# Pairing a minibinder with the strand and helices of an SDR oxidoreductase

This site poses a mixed chemical problem. An exposed β-strand offers backbone hydrogen bonds, the helices on either side present largely nonpolar surfaces, and charged residues line the rim. A binder has to pair with the strand while covering the hydrocarbon and accommodating the charges.

The target is an SDR family oxidoreductase from an unclassified Mesorhizobium, possibly one domain of it, and the binder is a 66-residue minibinder. All structures and binding changes here are a model's predictions, not experimental observations.

Target sequence: MRGYFTVVQAASHRLSPTGSIVMMCGAAAVRPPAMGFSLLAAEGASIPGFGKALARELSPVRVTVVMAGLVDTPINSARREQSAKWAETSLPARRFGQPEDLADAIIFAMRNPYTTGGILVVDGGLLIA

Starting design: SVKAVVEALAKRLSDPKVRKELKNPDDDPDKFREVVQKVSDNYPSIILEDDDGDIVGLILFPSFLV

Predicted complex (target, then binder):
Amino acid sequence: MRGYFTVVQAASHRLSPTGSIVMMCGAAAVRPPAMGFSLLAAEGASIPGFGKALARELSPVRVTVVMAGLVDTPINSARREQSAKWAETSLPARRFGQPEDLADAIIFAMRNPYTTGGILVVDGGLLIA
Amino acid sequence: SVKAVVEALAKRLSDPKVRKELKNPDDDPDKFREVVQKVSDNYPSIILEDDDGDIVGLILFPSFLV
């Protein structure tokens, strides 16, 4: 969270009025993990609020939060297989997210001139699973 | 990992139509990736600039995402 503020502060004088900011956060912002991640969940939960405030303060620069669910990342083979199986049976999307799913959402948020101040949830349905 | 998402973005942004629509002119994609790595050690970011050096896109990643 503090890193986001620092980068935005450093960039603020160079922002094009037609430009946009995309801030990534994880589903832990809304659906915290069961144990051991309370600090991470609290930090993640602040990102949507910061995004809303920035969208107002930096207008007409657009600011969107993209909230990611489970995404296929490097993990050991057994743990990755367990997570993939869970996603296939438990997520409405019935699969792991891929980096490309997030990339497409980020580009959409940057391209769409009427998208600002909100959260674009790209989680395969994790928040309702 | 953030790296996998950055690579997927770089691939999508290699399409000149996409870059033009974002007002990010034909810059070297490898330089684009290098800039991401240099902006923040703890909070990686991607900066897209127009020809005048104004920021048209700023993408912020937490270190724990992906």

In the starting design, the binder's third strand pairs with the target strand running from S20 to M24. Its first two helices rest against the target helix spanning P99 to R111. Each design mutates the running best, initially this starting sequence, and is compared with it.

## The pairing strand and its surroundings

The first design changes L to Y at position 58 and L to R at position 65. Its predicted grip on the target loosens. Binder Y58 keeps the leucine's backbone bonds and its packing on target V7 and I21, and also reaches target A11. Binder R65 touches target L40, where the leucine had no steady partner. However, neighboring binder L60 loses its hydrogen bond to target Y4 and its contact with target V7, so the larger ring may be crowding the strand.

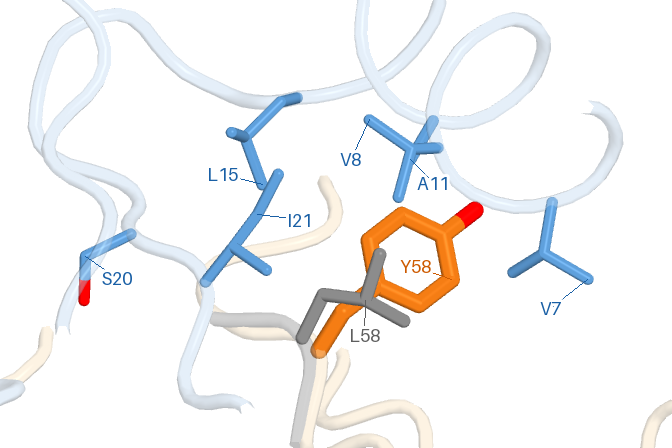
L to Y at position 58 beside target V7, A11 and I21, with the old side chain gray, the new one orange and target residues blue. Each close-up shows one of several predicted models, with close polar atoms joined by dashes; some don't hold up in repeat predictions, and the text doesn't count them.

Model output for I to F at position 55 with L to K at position 58: greatly impaired binding. No reliable pose emerges, so there are no new contacts to read. Previously, binder I55 sat against target A11, R14 and L15, and binder L58 covered target V7 and I21. A rigid ring may fit poorly in the first spot, and burying a charge in the second is probably costly.

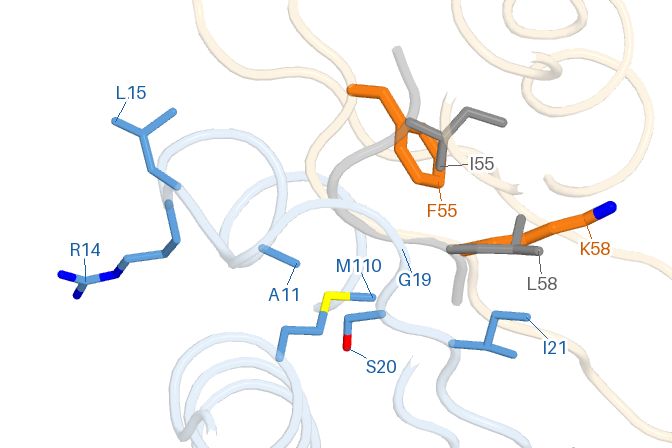
I to F at position 55 and L to K at position 58, with target A11, R14, L15 and I21.

Under A to Y at position 8 and I to Q at position 55, predicted affinity moves sharply downward. Again the model cannot place the binder with confidence. Binder A8 lay close against target P99 and E100, where tyrosine may lack room, while glutamine brings a polar amide into the isoleucine's mostly nonpolar niche. Either could be responsible, although both designs without a dependable pose replace I55.

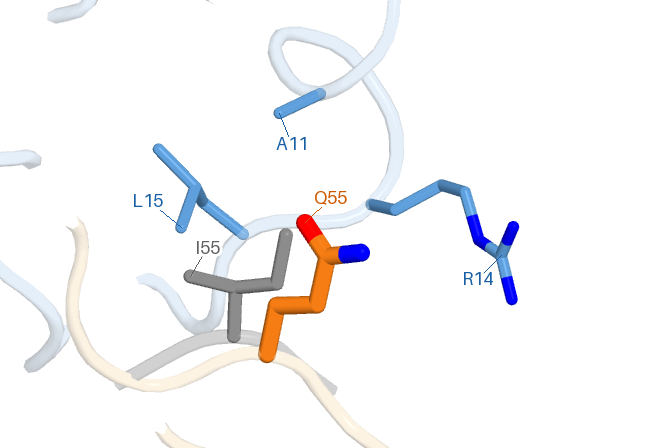
I to Q at position 55, with target A11, R14 and L15.

Predicted binding verdict for F to Y at position 61 and L to V at position 65: worsened. Binder Y61 lies on target M24 just as the phenylalanine did, and V65, like the leucine, finds no steady partner. Binder S1 even gains a contact with target T73. These contacts do not explain the decline, and the starting design remains the running best.

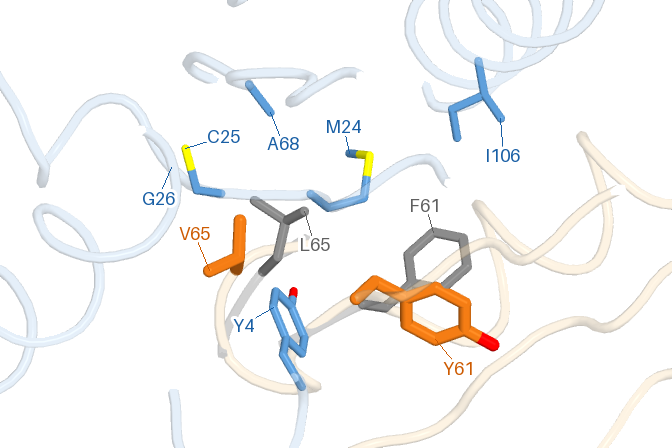
F to Y at position 61 and L to V at position 65, near target Y4, M24 and I106.

## The charged rim and the strand's exit

In our computational screen, R to K at position 12 with P to S at position 62 is predicted to strengthen binding. Binder K12 preserves the arginine's salt bridge to target D104 and its contact with target I107, while also lying against target E100 and A103. Binder S62 gives up the proline's packing on target M24 but forms a backbone hydrogen bond to target Y4. Serine has the backbone NH that proline lacks and allows more flexibility, which may help the strand's exit settle. The credit cannot be divided, and both mutations enter the running best.

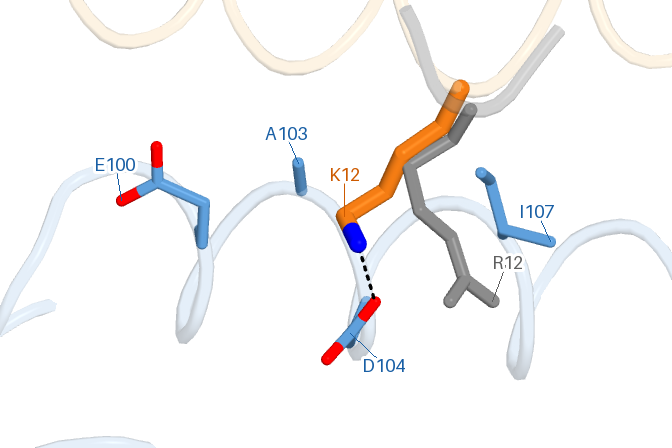
R to K at position 12, with target E100, A103, D104 and I107.

With F to P at position 61 and F to Y at position 64, the modelled grip loosens greatly. In the running best, binder F61 covers target M24 and I106, and proline loses both. Binder Y64 keeps target L40 but no longer reaches E43 or G44. Binder I59 also leaves target V22, suggesting that proline, a poor fit in β-strands, disturbs its neighbors as well.

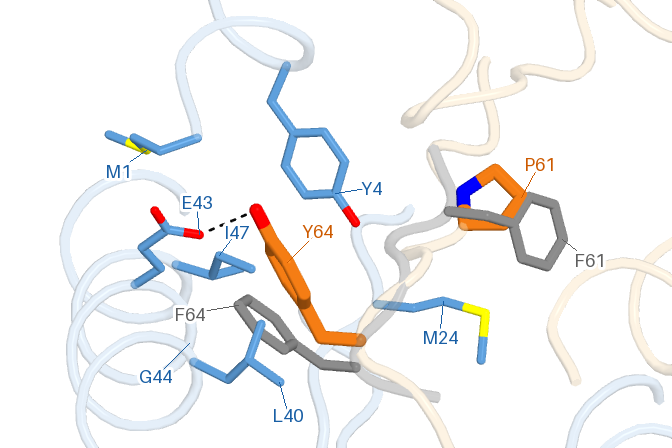
F to P at position 61 and F to Y at position 64, with target Y4, M24, L40 and E43.

The model's output for E to Q at position 21 with L to Y at position 60 is severely impaired binding. Neutral Q21 cannot keep the binder's salt bridge to target R111 and hardly reaches it. Binder Y60 retains the strand pairing and the leucine's packing on target Y4, V7 and M23, but loses the backbone hydrogen bond to Y4. Lost charge, added bulk or both could account for the drop.

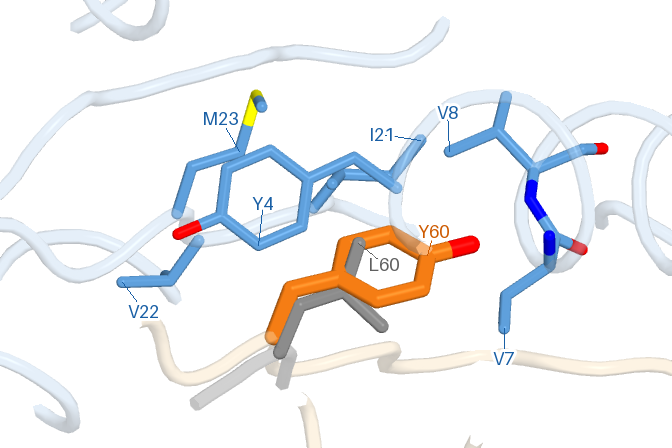
L to Y at position 60, with target Y4, V7 and M23.

Under E to Q at position 49 and L to N at position 58, computed affinity falls steeply. The binder's salt bridge to target R14 disappears. Binder N58 still pairs through its backbone with target S20 and V22, but the short polar side chain no longer covers V7 or I21, and the whole binder shifts. Backbone pairing alone seems insufficient to hold it in place.

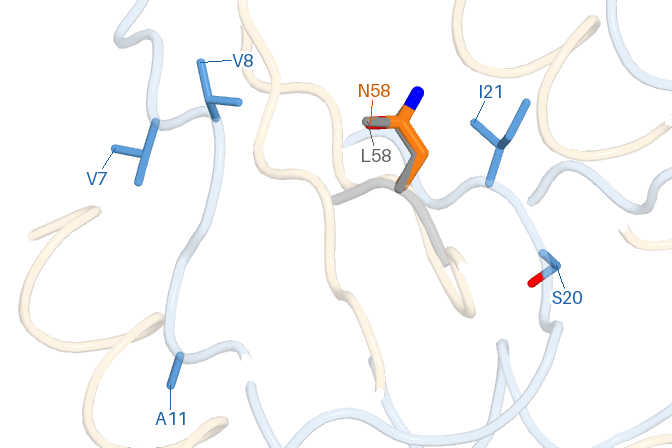
L to N at position 58, with target V7, S20 and I21.

For F to G at position 61 with F to W at position 64, the predicted verdict is worsened binding. Glycine has no side chain to cover target M24 and I106, and only grazes M24 and Y4. Binder W64, despite its size, keeps only target L40 of the phenylalanine's partners. Binder L60 also loses its hydrogen bond to target Y4, consistent with a less secure strand end.

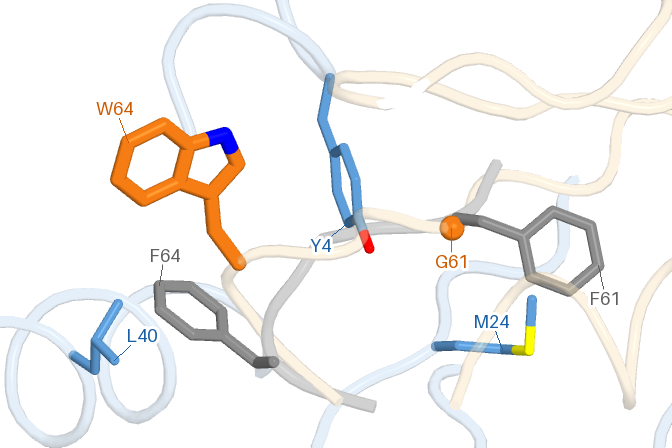
F to G at position 61 and F to W at position 64, with target Y4, M24 and L40 and the old binder overlaid on the new pose.

## The helical faces and nearby loops

Our screen predicts that D to K at position 27 with I to V at position 59 strengthens binding. Binder position 27 has no steady target contact with either side chain. Binder V59, one carbon smaller but still β-branched and suited to a strand, keeps target V22 and I106 while releasing M110. Binder L13 now reaches target I107 and M110, and binder P25 meets target T18, though binder L9 and K12 lose some packing. The smaller side chain may let the helix reseat, but neither mutation is tested alone. This design becomes the running best.

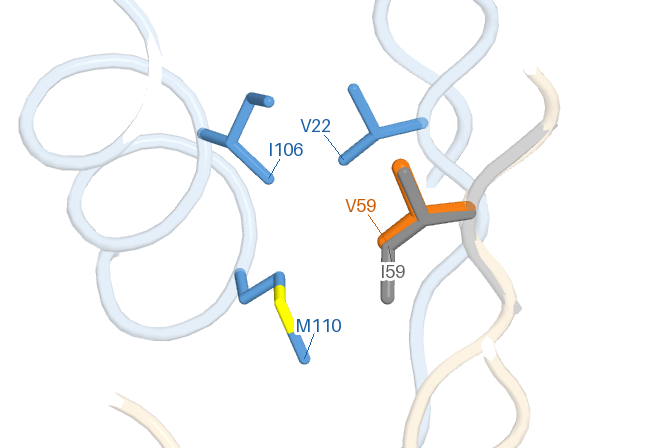
I to V at position 59, with target V22, I106 and M110.

With D to F at position 26 and L to F at position 65, the predicted grip slackens dramatically. Binder F65 extends the leucine's contact with target M24 to A68 and L102. Binder F26, like the aspartate, has no steady partner, but nearby binder N24 and P25 both lose hold of target T18. Replacing a loop aspartate with a hydrophobic ring may unsettle that loop.

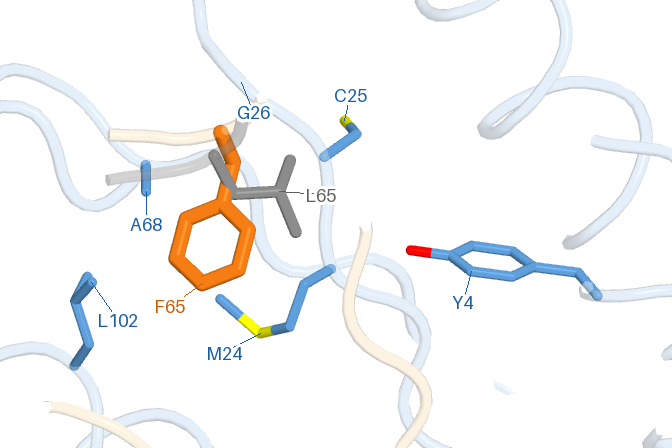
L to F at position 65, with target M24, A68 and L102.

Model output for A to V at position 8 with V to Y at position 39: improved binding. Binder A8 touches only target P99 in the running best, whereas valine also reaches E100, and neighboring binder L9 regains target A103. Binder Y39 rests on target V7, as the valine did. A modest increase at position 8 may fill space that tyrosine would overfill, though position 39 could contribute too. Both mutations are carried into the running best.

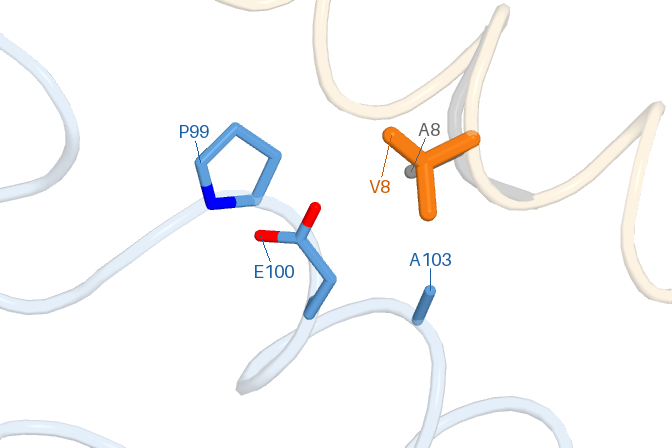
A to V at position 8, with target P99, E100 and A103.

Under A to E at position 4 and D to F at position 26, modelled affinity moves far downward. Binder E4 trades the alanine's contact with target P99 for one with P74, and F26 again finds no steady partner. The carboxylate gains no salt bridge and lies near target D72, plausibly an unfavorable setting for negative charge.

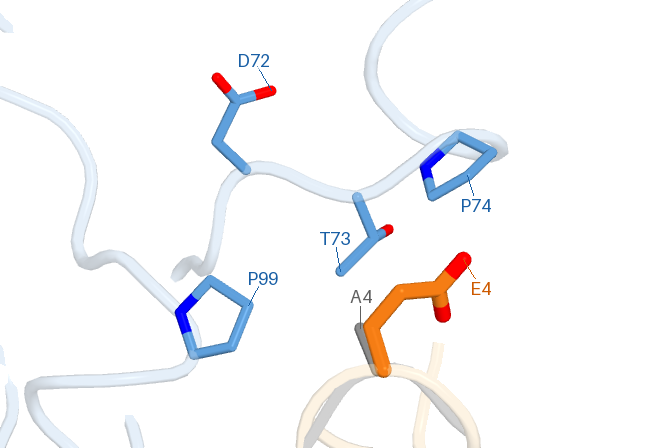
A to E at position 4, with target D72, T73, P74 and P99.

The computed verdict on F to S at position 64 with L to F at position 65 is worsened binding. Neither original residue has a steady target contact in the running best. Binder S64 merely brushes the region around target L40, while F65 settles on target M24, C25, A68 and L102. The added packing brings no net benefit, and the contacts do not show why.

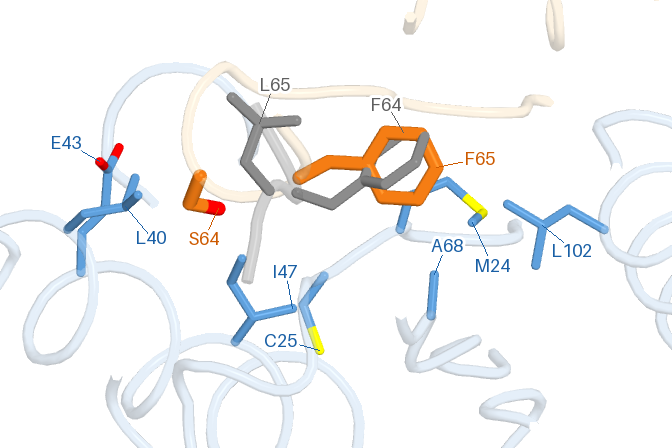
F to S at position 64 and L to F at position 65, with target M24, L40, A68 and L102 and the old binder overlaid on the new pose.

Applied to the current running best, D to F at position 26 with L to F at position 65 is predicted by our screen to weaken binding greatly. Binder F65 again gains target M24, C25, A68 and L102, while F26 stays unengaged and binder N24 loses its hydrogen bond to target T18. Every design containing F26 shows a large predicted loss, which casts suspicion on it without isolating it.

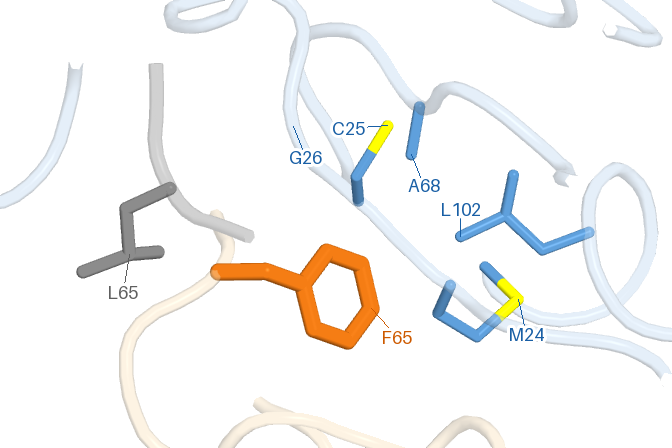
L to F at position 65, with target M24, C25, A68 and L102.

With A to E at position 4 and K to E at position 20, the expected grip loosens greatly. Binder E4 keeps the alanine's contact with target P99 and adds T73 and P74, still without a charged partner. Binder position 20 has no steady target contact before or after. E4 is common to two large losses, although charge reversal at position 20 could also affect the binder's own helix.

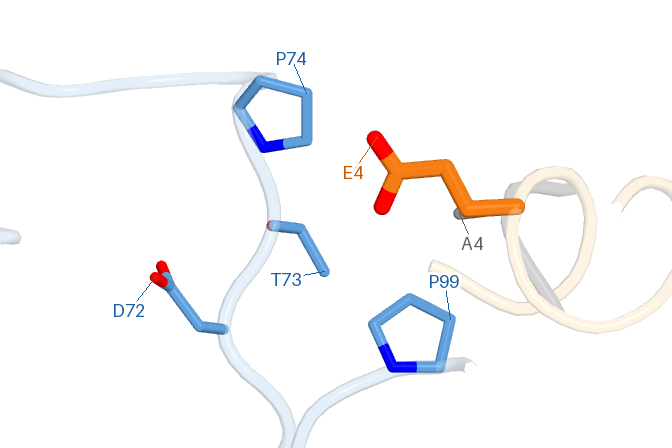
A to E at position 4, beside target D72, T73, P74 and P99.

## What this target wants

The overall best design carries V8, K12, K27, Y39, V59 and S62. It is predicted to bind far better than the start, with a confidently modelled interface.

Final design: SVKAVVEVLAKKLSDPKVRKELKNPDKDPDKFREVVQKYSDNYPSIILEDDDGDIVGLVLFSSFLV

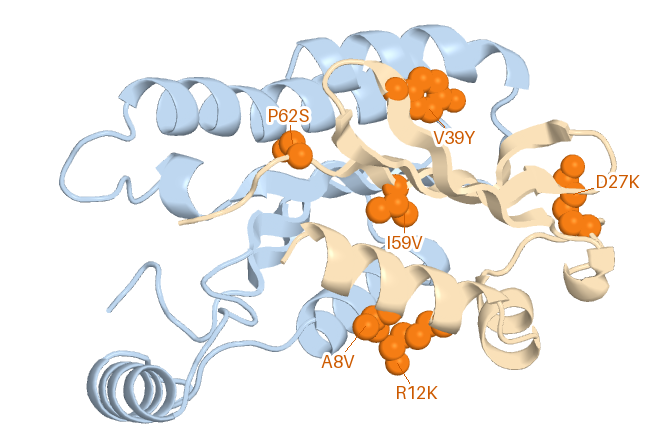
The final complex, with the target pale blue, the binder pale orange and side chains that differ from the start as orange spheres.

The predictions favor an intact pairing strand with closely fitted nonpolar side chains, though paired mutations make each preference an inference. Binder I55 lies against target A11 and L15, binder L58 and L60 share target V7, and binder V59 and F61 cover target V22, M24 and I106. Serine at binder position 62 suits the exit beside target Y4.

On the helical face, the model favors compact residues at binder positions 4, 5 and 8 against target P99, and leucines at 9, 13 and 22 along target I106 to M110. At the rim, it favors binder K12 opposite target D104, E49 opposite target R14, and N24 bonding to target T18.

The predictions argue against aromatic or polar replacements at binder positions 55 and 58, tyrosine at 8 or 60, loss of F61, glutamate at 4, phenylalanine at 26, and neutralizing E21 or E49. No design altering binder position 64 or 65 is predicted to improve binding, even when it touches more of the target.